Fitting a nanobody to the catalytic subunit of molybdopterin synthase

A surface that mixes charged side chains, aromatic rings and exposed backbone poses a chemical problem: a binder must cover its greasy parts while replacing the water it strips from polar ones. The target here, the catalytic subunit of a bacterial molybdopterin synthase, offers such a surface across helices, strands and loops. Structures and outcomes alike are computed by a prediction model, with nothing measured in a laboratory.

Target sequence: MYLTKEKINLDEILRGFDFGSGKNGSVIIFTGIVRGDEVKSGEFVESIFYDAYEQMAEREIEKIKNEARSKFPIDGILIRHRIGNVGVGEISFVVVVSSAHREEGFRAIQFIIDEVKSKVPIWKKEILSNGKTIWR

Starting nanobody: QVQLQESGGGLVQAGGSLRLSCAGSGRTSSINFMAWFRQAPGKEREFVSSITWSDGSTVYRDSVKGRFTIARDNAANAVYLQMNSLKPEDTAVYYCAAGRTPQDLQYWGQGTQVTVSS

A model of the two together, with the target as the first chain:
């Protein structure tokens, strides 16, 4: 549900989001994108393998979504995180929030991002250009 | 600045038990999440069990639930993995990991070998 092995298609996500209700004046989108950082001279991140305890990760994200809805006057919430191999330049994590006004949207999306990063059991292994791997 | 050392591995027959220990040394005050991972030859490292230090909540991989128990010892800055009803498929190098959150596993031990023979 929130976790996916498939590439995240932002166009598909936005087409499925309800803009037509007349209630929303703001949609805020956050994307986490894999960077090709140099780890040391001549060794670059080529991809990230995301591992998760999927059942617990799904439950924790559901809790975060419900808490955000109770704390902020927002409408739509979409949360997706990739698992498996994600290449440099690909989206690994997306959050979309709709709301009547932008202020509550900004507050809500920051809350969601912070909670996911601090509580959800998703681990990453960097795969380097020379074939070495590093768990992070 | 934090060092983790696993111990308690070894050779055991199927159906037997082992207790793994992970001792932390150094400045451990920022650690709130400790976990056990394992890696069998030719396979990727996989999650086994975790404990959140602040509230004691635990998580288990489905294949070990009911057989393994993770516990903490605040006085010793240690976590333990009690492994009962061991099976040959539990054979792996077991690693202890720690960090501030599940997504910030900054510290890793060197691993301890567990071999379960039939």
């Amino acid at each position: 549900m929130y976790l996916t092995k498939e590439k995240i298609n932002l166009d598909e996500i936005l087409r499925g989001f309800d803009f037509g209700s007349g209630k929303n004046g703001s949609v805020i989108i956050f994307t986490g994108i894999v960077r090709g950082d140099e780890v040391k001279s001549g060794e670059f991140v080529e991809s990230i393998f995301y591992d998760a305890y999927e059942q617990m990760a799904e439950r924790e994200i559901e809790k975060i979504k419900n808490e955000a809805r109770s704390k902020f006057p927002i409408d739509g919430i979409l949360i997706r995180h990739r698992i498996g191999n994600v290449g440099v330049g690909e989206i690994s994590f997306v959050v979309v929030v709709s709301s009547a006004h932008r202020e509550e949207g900004f507050r809500a999306i920051q809350f969601i991002i912070d909670e996911v990063k601090s509580k959800v059991p998703i681990w990453k292994k960097e795969i380097l250009s020379n074939g070495k791997t590093i768990w992070r | 600045q934090v060092q983790l050392q696993e111990s308690g591995g070894g050779l055991v027959q199927a159906g037997g038990s082992l207790r793994l220990s992970c001792a932390g040394s150094g400045r451990t005050s920022s650690i709130n999440f400790m976990a056990w991972f394992r890696q069998a030859p030719g396979k990727e490292r996989e999650f086994v069990s975790s404990i959140t230090w602040s509230d004691g909540s635990t998580v288990y991989r489905d294949s070990v639930k009911g057989r393994f128990t993770i516990a903490r010892d605040n006085a010793a800055n240690a976590v333990y993995l009690q492994m009962n009803s061991l099976k040959p498929e539990d054979t792996a190098v077991y690693y202890c990991a720690a960090g501030r959150t599940p997504q910030d596993l900054q510290y890793w031990g060197q691993g301890t070998q567990v071999t379960v023979s039939s």

Numbering is sequential along each chain, not by an antibody scheme. Substituted residues belong to the binder, and the residues they touch belong to the target. Each round modifies the reference, the best design so far.

Round 1 makes Thr101His in CDR3, the third binding loop. The starting design has no reliable placement on the target, so threonine has no assignable partners. The variant's affinity is estimated to be close to that of the reference, which stays. Its placement is just as uncertain.

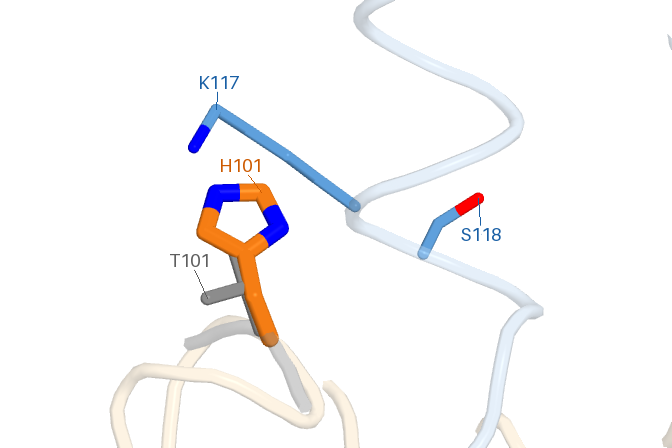
Thr101His near target Lys117 and Ser118, with the old binder laid onto the new pose, the old side chain gray, the new one orange and target residues blue. Here and below, any dashes link polar atoms that lie close in one sampled model; a bond that most other predictions lack is treated as absent in the text.

Round 2 makes Pro102Met next door, again without known contacts. The variant is predicted to be a far stronger binder and becomes the reference. Met102 packs against Lys119, Pro121 and Trp123, and forms backbone hydrogen bonds with Ser118 and Trp123. Replacing proline frees a backbone NH and adds a flexible hydrophobic side chain, either of which may help the loop settle.

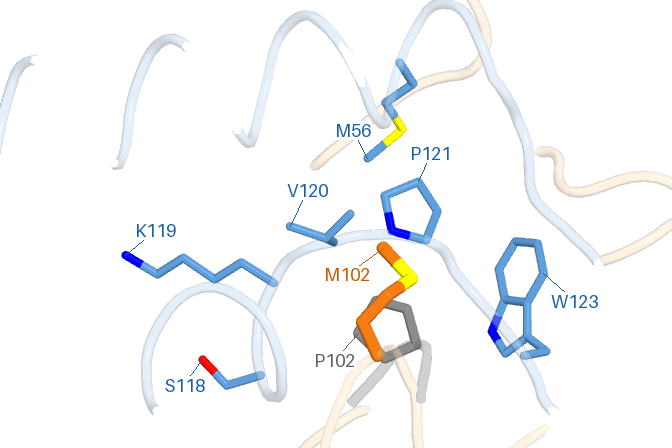
Pro102Met with target Met56, Ser118, Lys119, Val120, Pro121 and Trp123.

Round 3 combines Phe33Tyr in CDR1 with Met102Leu and Gln103Glu. Phe33 has no lasting contact, Met102 sits as just described, and Gln103 lies against Lys117, Val120 and Ile122, hydrogen bonding to the Val116 and Val120 backbone. Predicted binding is worse than that of the reference, which stays. Tyr33 meets Ser118, and Glu103 gains a Lys117 salt bridge and a His81 hydrogen bond, but Leu102 makes only a backbone bond with Lys117. Lost packing may outweigh the polar gains, though no substitution can be singled out.

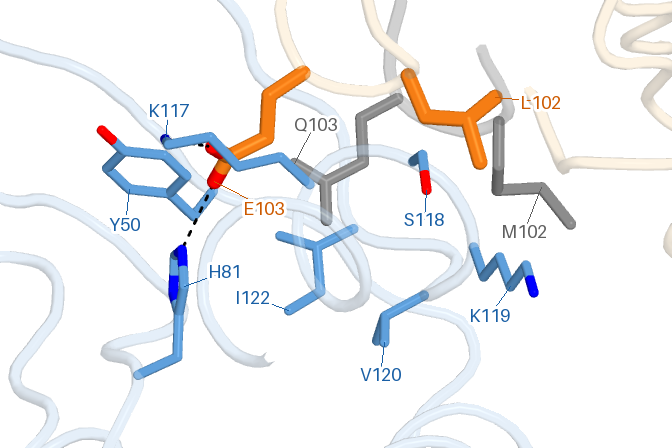
Gln103Glu and Met102Leu with target Tyr50, His81 and the Lys117 to Ile122 region.

Round 4 makes Gln103Ile alone, replacing the amide that bonds to the Val116 and Val120 backbone. Per the model, binding moves downward, and the substitution is dropped. Ile103 packs on Tyr50 and Lys117 without those bonds, and binder Met102 loses its own backbone bonds. Branching close to the backbone may sit awkwardly in this loop.

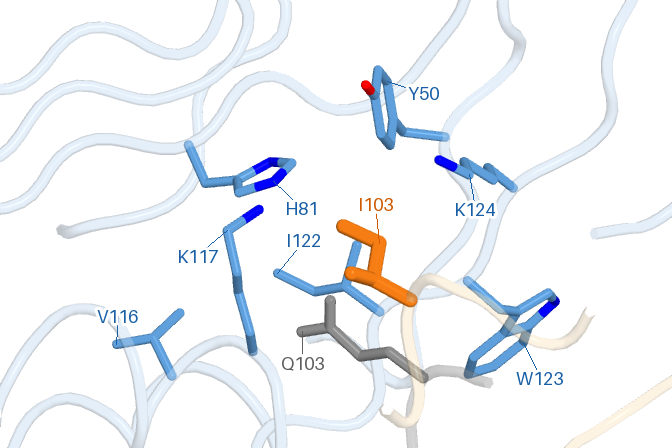
Gln103Ile with target Tyr50, His81, Val116, Lys117 and Ile122 to Lys124.

Round 5 combines Thr101Ser, Met102Asp and Leu105Ile. Thr101 touches Ser118 and bonds to the Lys117 backbone, Met102 covers Pro121 and Trp123, and Leu105 grazes Trp123. Estimated affinity is far lower, so the reference stands. The variant has no dependable placement. Putting a carboxylate against hydrophobic rings is a plausible cost, but it is not tested alone.

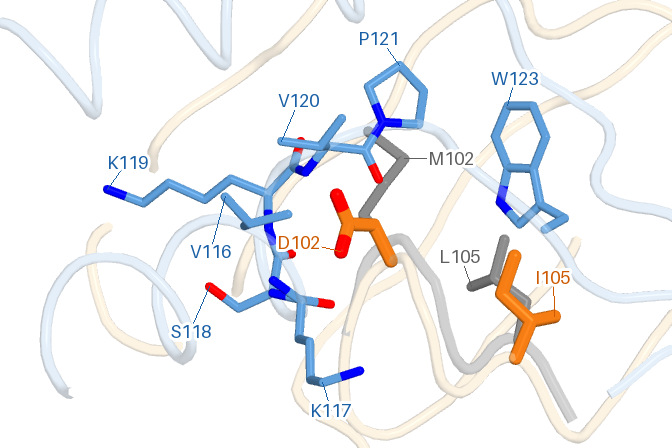
Met102Asp and Leu105Ile laid onto the earlier pose, beside target Val116 to Pro121 and Trp123.

Round 6 makes Phe33Leu, replacing a ring with no consistent target partner. The variant is a stronger binder in the prediction and becomes the reference. Leu33 only brushes Ser118, but the pose shifts: binder Phe47 meets Pro121, Asp55 pairs with Lys119 and Asp62 reaches Tyr53, while Met102 gives up some contacts. The smaller side chain probably helps indirectly, by letting the nanobody reseat.

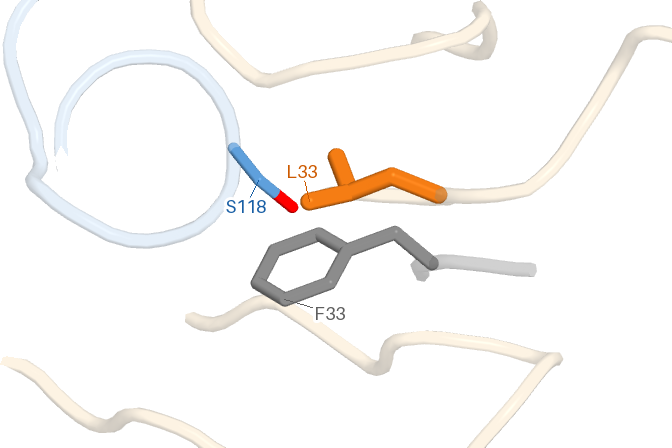
Phe33Leu with target Ser118.

Round 7 combines Leu33Tyr, Gln103Leu and Gln106Asn. Leu33 brushes Ser118 and Gln106 brushes Arg136; Gln103 now packs on Lys117 and Ile122, with a hydrogen bond to His81 and backbone bonds to Lys117 and Lys124. Modelled binding is far worse, and the reference is unchanged. Tyr33 presses on Ser118, Leu103 adds packing on Tyr50 and Trp123, and Asn106 still brushes Arg136. Binder Asp55 loses its salt bridge, so restoring a ring at 33 may undo the reseating, although the substitutions cannot be separated.

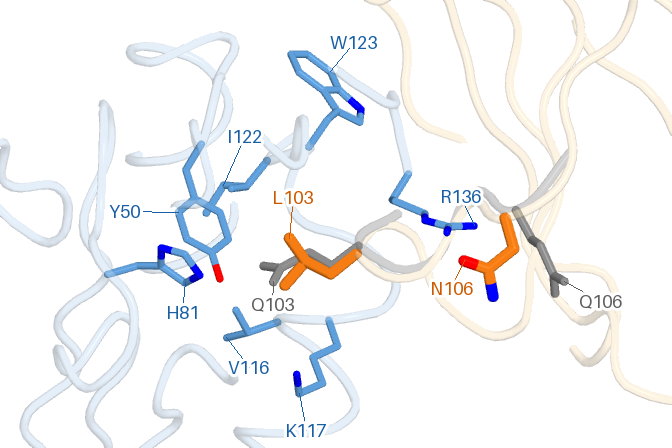
Gln103Leu and Gln106Asn with target Tyr50, His81, Lys117, Ile122, Trp123 and Arg136.

Round 8 makes Thr101Pro, where threonine rests on Lys117 and Ser118. Per the model, binding falls steeply, and threonine stays. Proline touches the same residues, so contacts do not explain the loss; its ring may constrain the loop unfavorably.

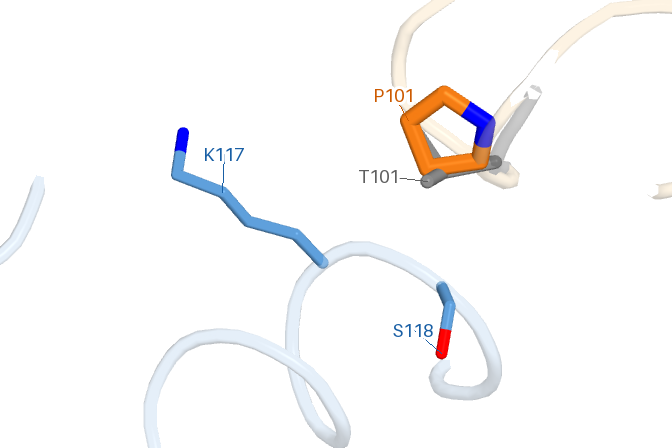
Thr101Pro with target Lys117 and Ser118.

Round 9 combines Thr101Ser, Asp104Asn and Leu105Arg. Thr101 rests on Lys117 and Ser118, while Asp104 skims Arg136 and Leu105 packs against it. Affinity is estimated to be far below that of the reference, which stays. Ser101 bonds to the Lys117 backbone, Asn104 has no stable partner, and Arg105 reaches Trp123 and the Arg136 backbone. Binder Gln103 loses its Lys124 bond. Making the loop more positive beside an arginine may contribute.

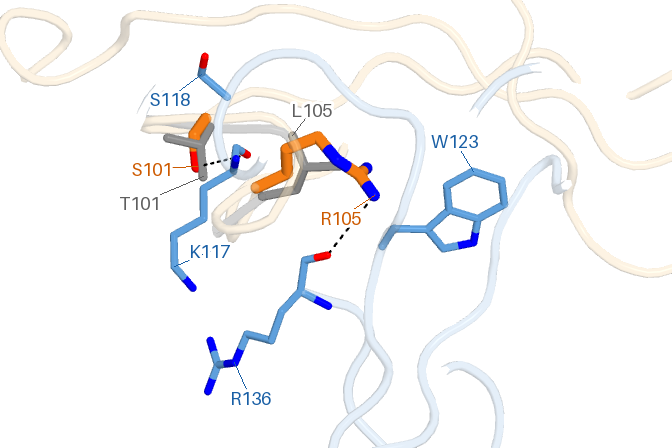
Thr101Ser and Leu105Arg with target Lys117, Ser118, Trp123 and Arg136.

Round 10 combines Leu33Ala, Thr101Tyr and Leu105Asp, replacing residues that touch Ser118, both Lys117 and Ser118, and Arg136, respectively. The variant is expected to be a far weaker binder and is discarded. The model cannot place it reliably, leaving no contacts from which to infer a cause.

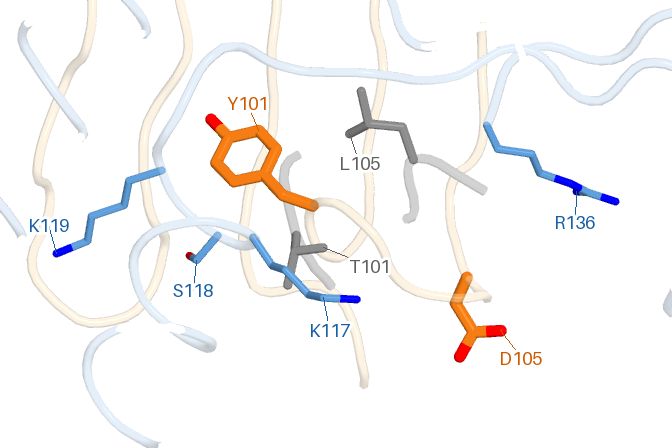
Thr101Tyr and Leu105Asp laid onto the earlier pose, beside target Lys117, Ser118, Lys119 and Arg136.

Round 11 makes Leu105Gln alone, where leucine lies against Arg136. Predicted binding is worse, so leucine stays. Glutamine keeps that contact, leaving the cause unclear, though leucine may better suit the hydrocarbon stem of the arginine.

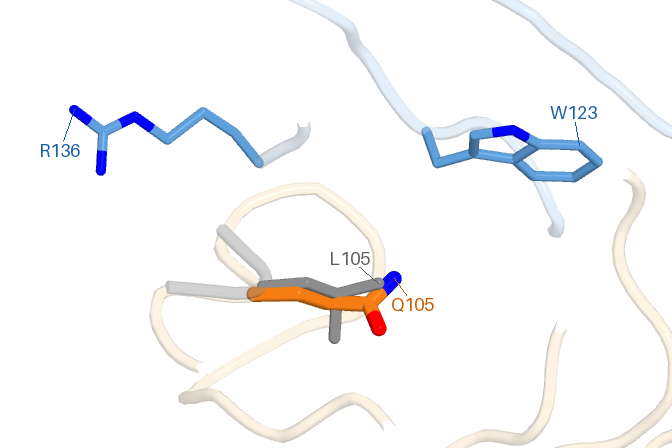
Leu105Gln with target Trp123 and Arg136.

Round 12 makes Met102His. Methionine now packs on Ser118 and Trp123 and pairs its backbone with Lys117 and Ser118. Per the model, binding drops sharply, and the reference holds. His102 bonds to the Ser118 backbone but lies along Lys119, Val120 and Pro121. Binder Gln103 loses Lys117, Asp55 loses its salt bridge, and binder Lys65 approaches the like charge of target Arg59. The rigid, polar ring seems to disturb the wider interface.

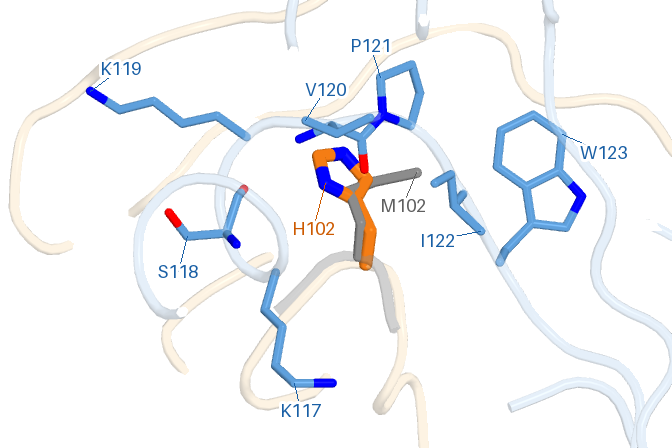
Met102His with target Lys117 through Trp123.

Round 13 makes Leu105Pro, replacing the leucine against Arg136. The variant's estimated affinity is far lower, and it is set aside. Proline still touches Arg136, but binder Gln103 loses its backbone bond to Lys124, suggesting that the stiffened loop fits less well.

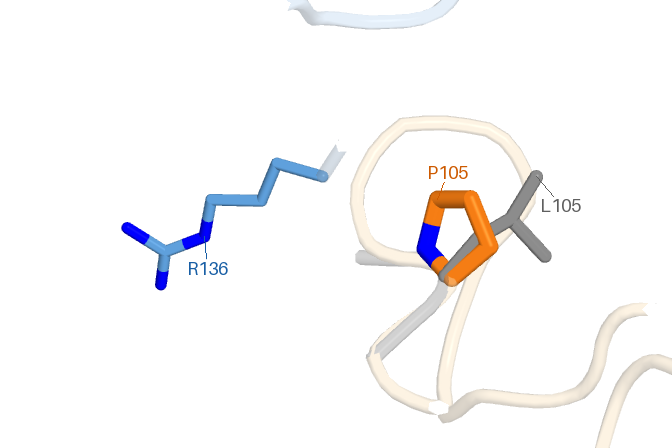
Leu105Pro with target Arg136.

Round 14 combines Val59Tyr in CDR2 with Gln103Lys and Asp104Ala. Val59 touches Met56, Gln103 sits among His81, Lys117, Ile122 and Lys124, and Asp104 skims Arg136. The variant is predicted to be a far weaker binder, so the reference remains. No trustworthy pose emerges. Adding positive charge and removing negative charge near basic target residues could be responsible, but neither is isolated.

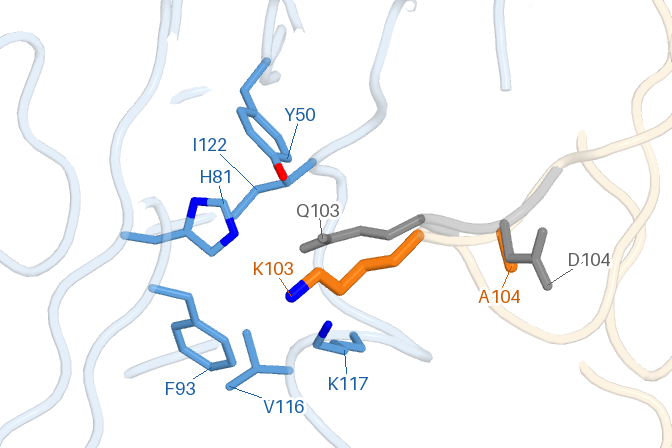
Gln103Lys and Asp104Ala laid onto the earlier pose, beside target Tyr50, His81, Phe93, Val116, Lys117 and Ile122.

Round 15 makes Val59Trp, where valine touches only Met56. Computed binding is better, and the variant becomes the reference. Trp59 spans Met56, Glu60 and Lys119 and hydrogen bonds to Glu60, while binder Phe47 also reaches Met56. The indole probably suits this patch by offering both a broad hydrophobic face and an NH donor.

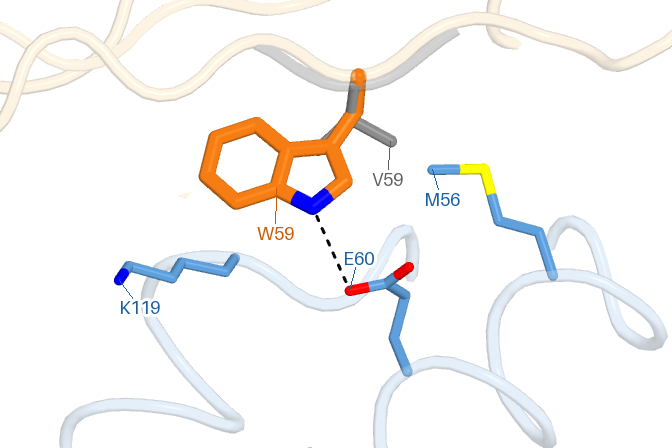
Val59Trp with target Met56, Glu60 and Lys119.

Round 16 combines Leu33Val, Ser57Gly and Gln103Leu. Leu33 brushes Ser118, Ser57 in CDR2 brushes Lys119, and Gln103 contacts His81, Lys117, Ile122 and Lys124. Per the model, binding moves upward, and all are kept. Val33 packs on Ser118, Gly57 has no lasting contact, and Leu103 nestles among Tyr50, Lys117, Ile122 and Trp123, retaining the Lys124 backbone bond. Binder Met102 loses its packing on Ser118 and Trp123. Leu103 made the same contacts in round 7, so its companions evidently matter, and no single substitution earns the credit.

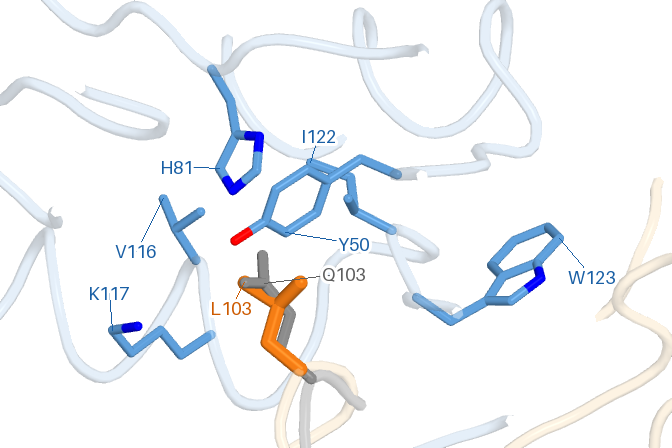
Gln103Leu with target Tyr50, His81, Val116, Lys117, Ile122 and Trp123.

This design is the best overall, with a confidently modelled interface and far better predicted binding than the start. It carries Phe33Val, Ser57Gly, Val59Trp, Pro102Met and Gln103Leu.

Final nanobody: QVQLQESGGGLVQAGGSLRLSCAGSGRTSSINVMAWFRQAPGKEREFVSSITWSDGGTWYRDSVKGRFTIARDNAANAVYLQMNSLKPEDTAVYYCAAGRTMLDLQYWGQGTQVTVSS

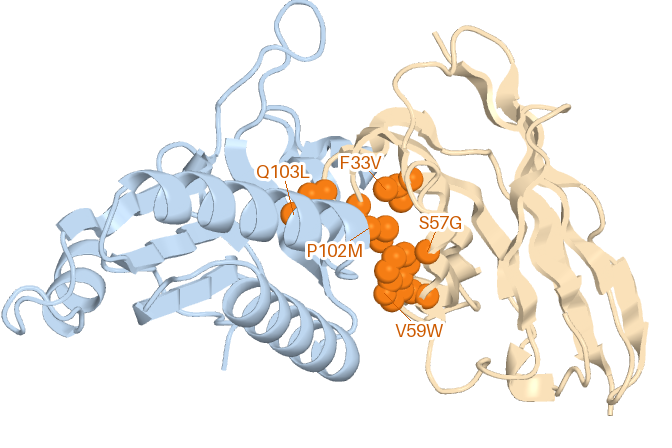
The final complex, with the target pale blue, the binder pale orange and side chains that differ from the start as orange spheres.

The predictions favor a CDR3 that forms backbone bonds with target Lys117 and Lys124, with threonine at binder position 101, methionine at 102, leucine or glutamine at 103 depending on context, and leucine at 105. They favor a modest aliphatic residue at 33 and tryptophan at 59, facing target Met56 and Glu60. Around these, binder Asp55 and Asp62 pair with target Lys119 and Arg59, while framework Phe37, Phe47 and Trp108 cover the target's Tyr53, Pro121, Trp123 and Trp135. They disfavor proline at 101, 102 or 105, histidine at 102, isoleucine at 103, glutamine at 105 and an aromatic ring at 33. Added positive charge in CDR3 also looks unpromising, though it appears only alongside other substitutions.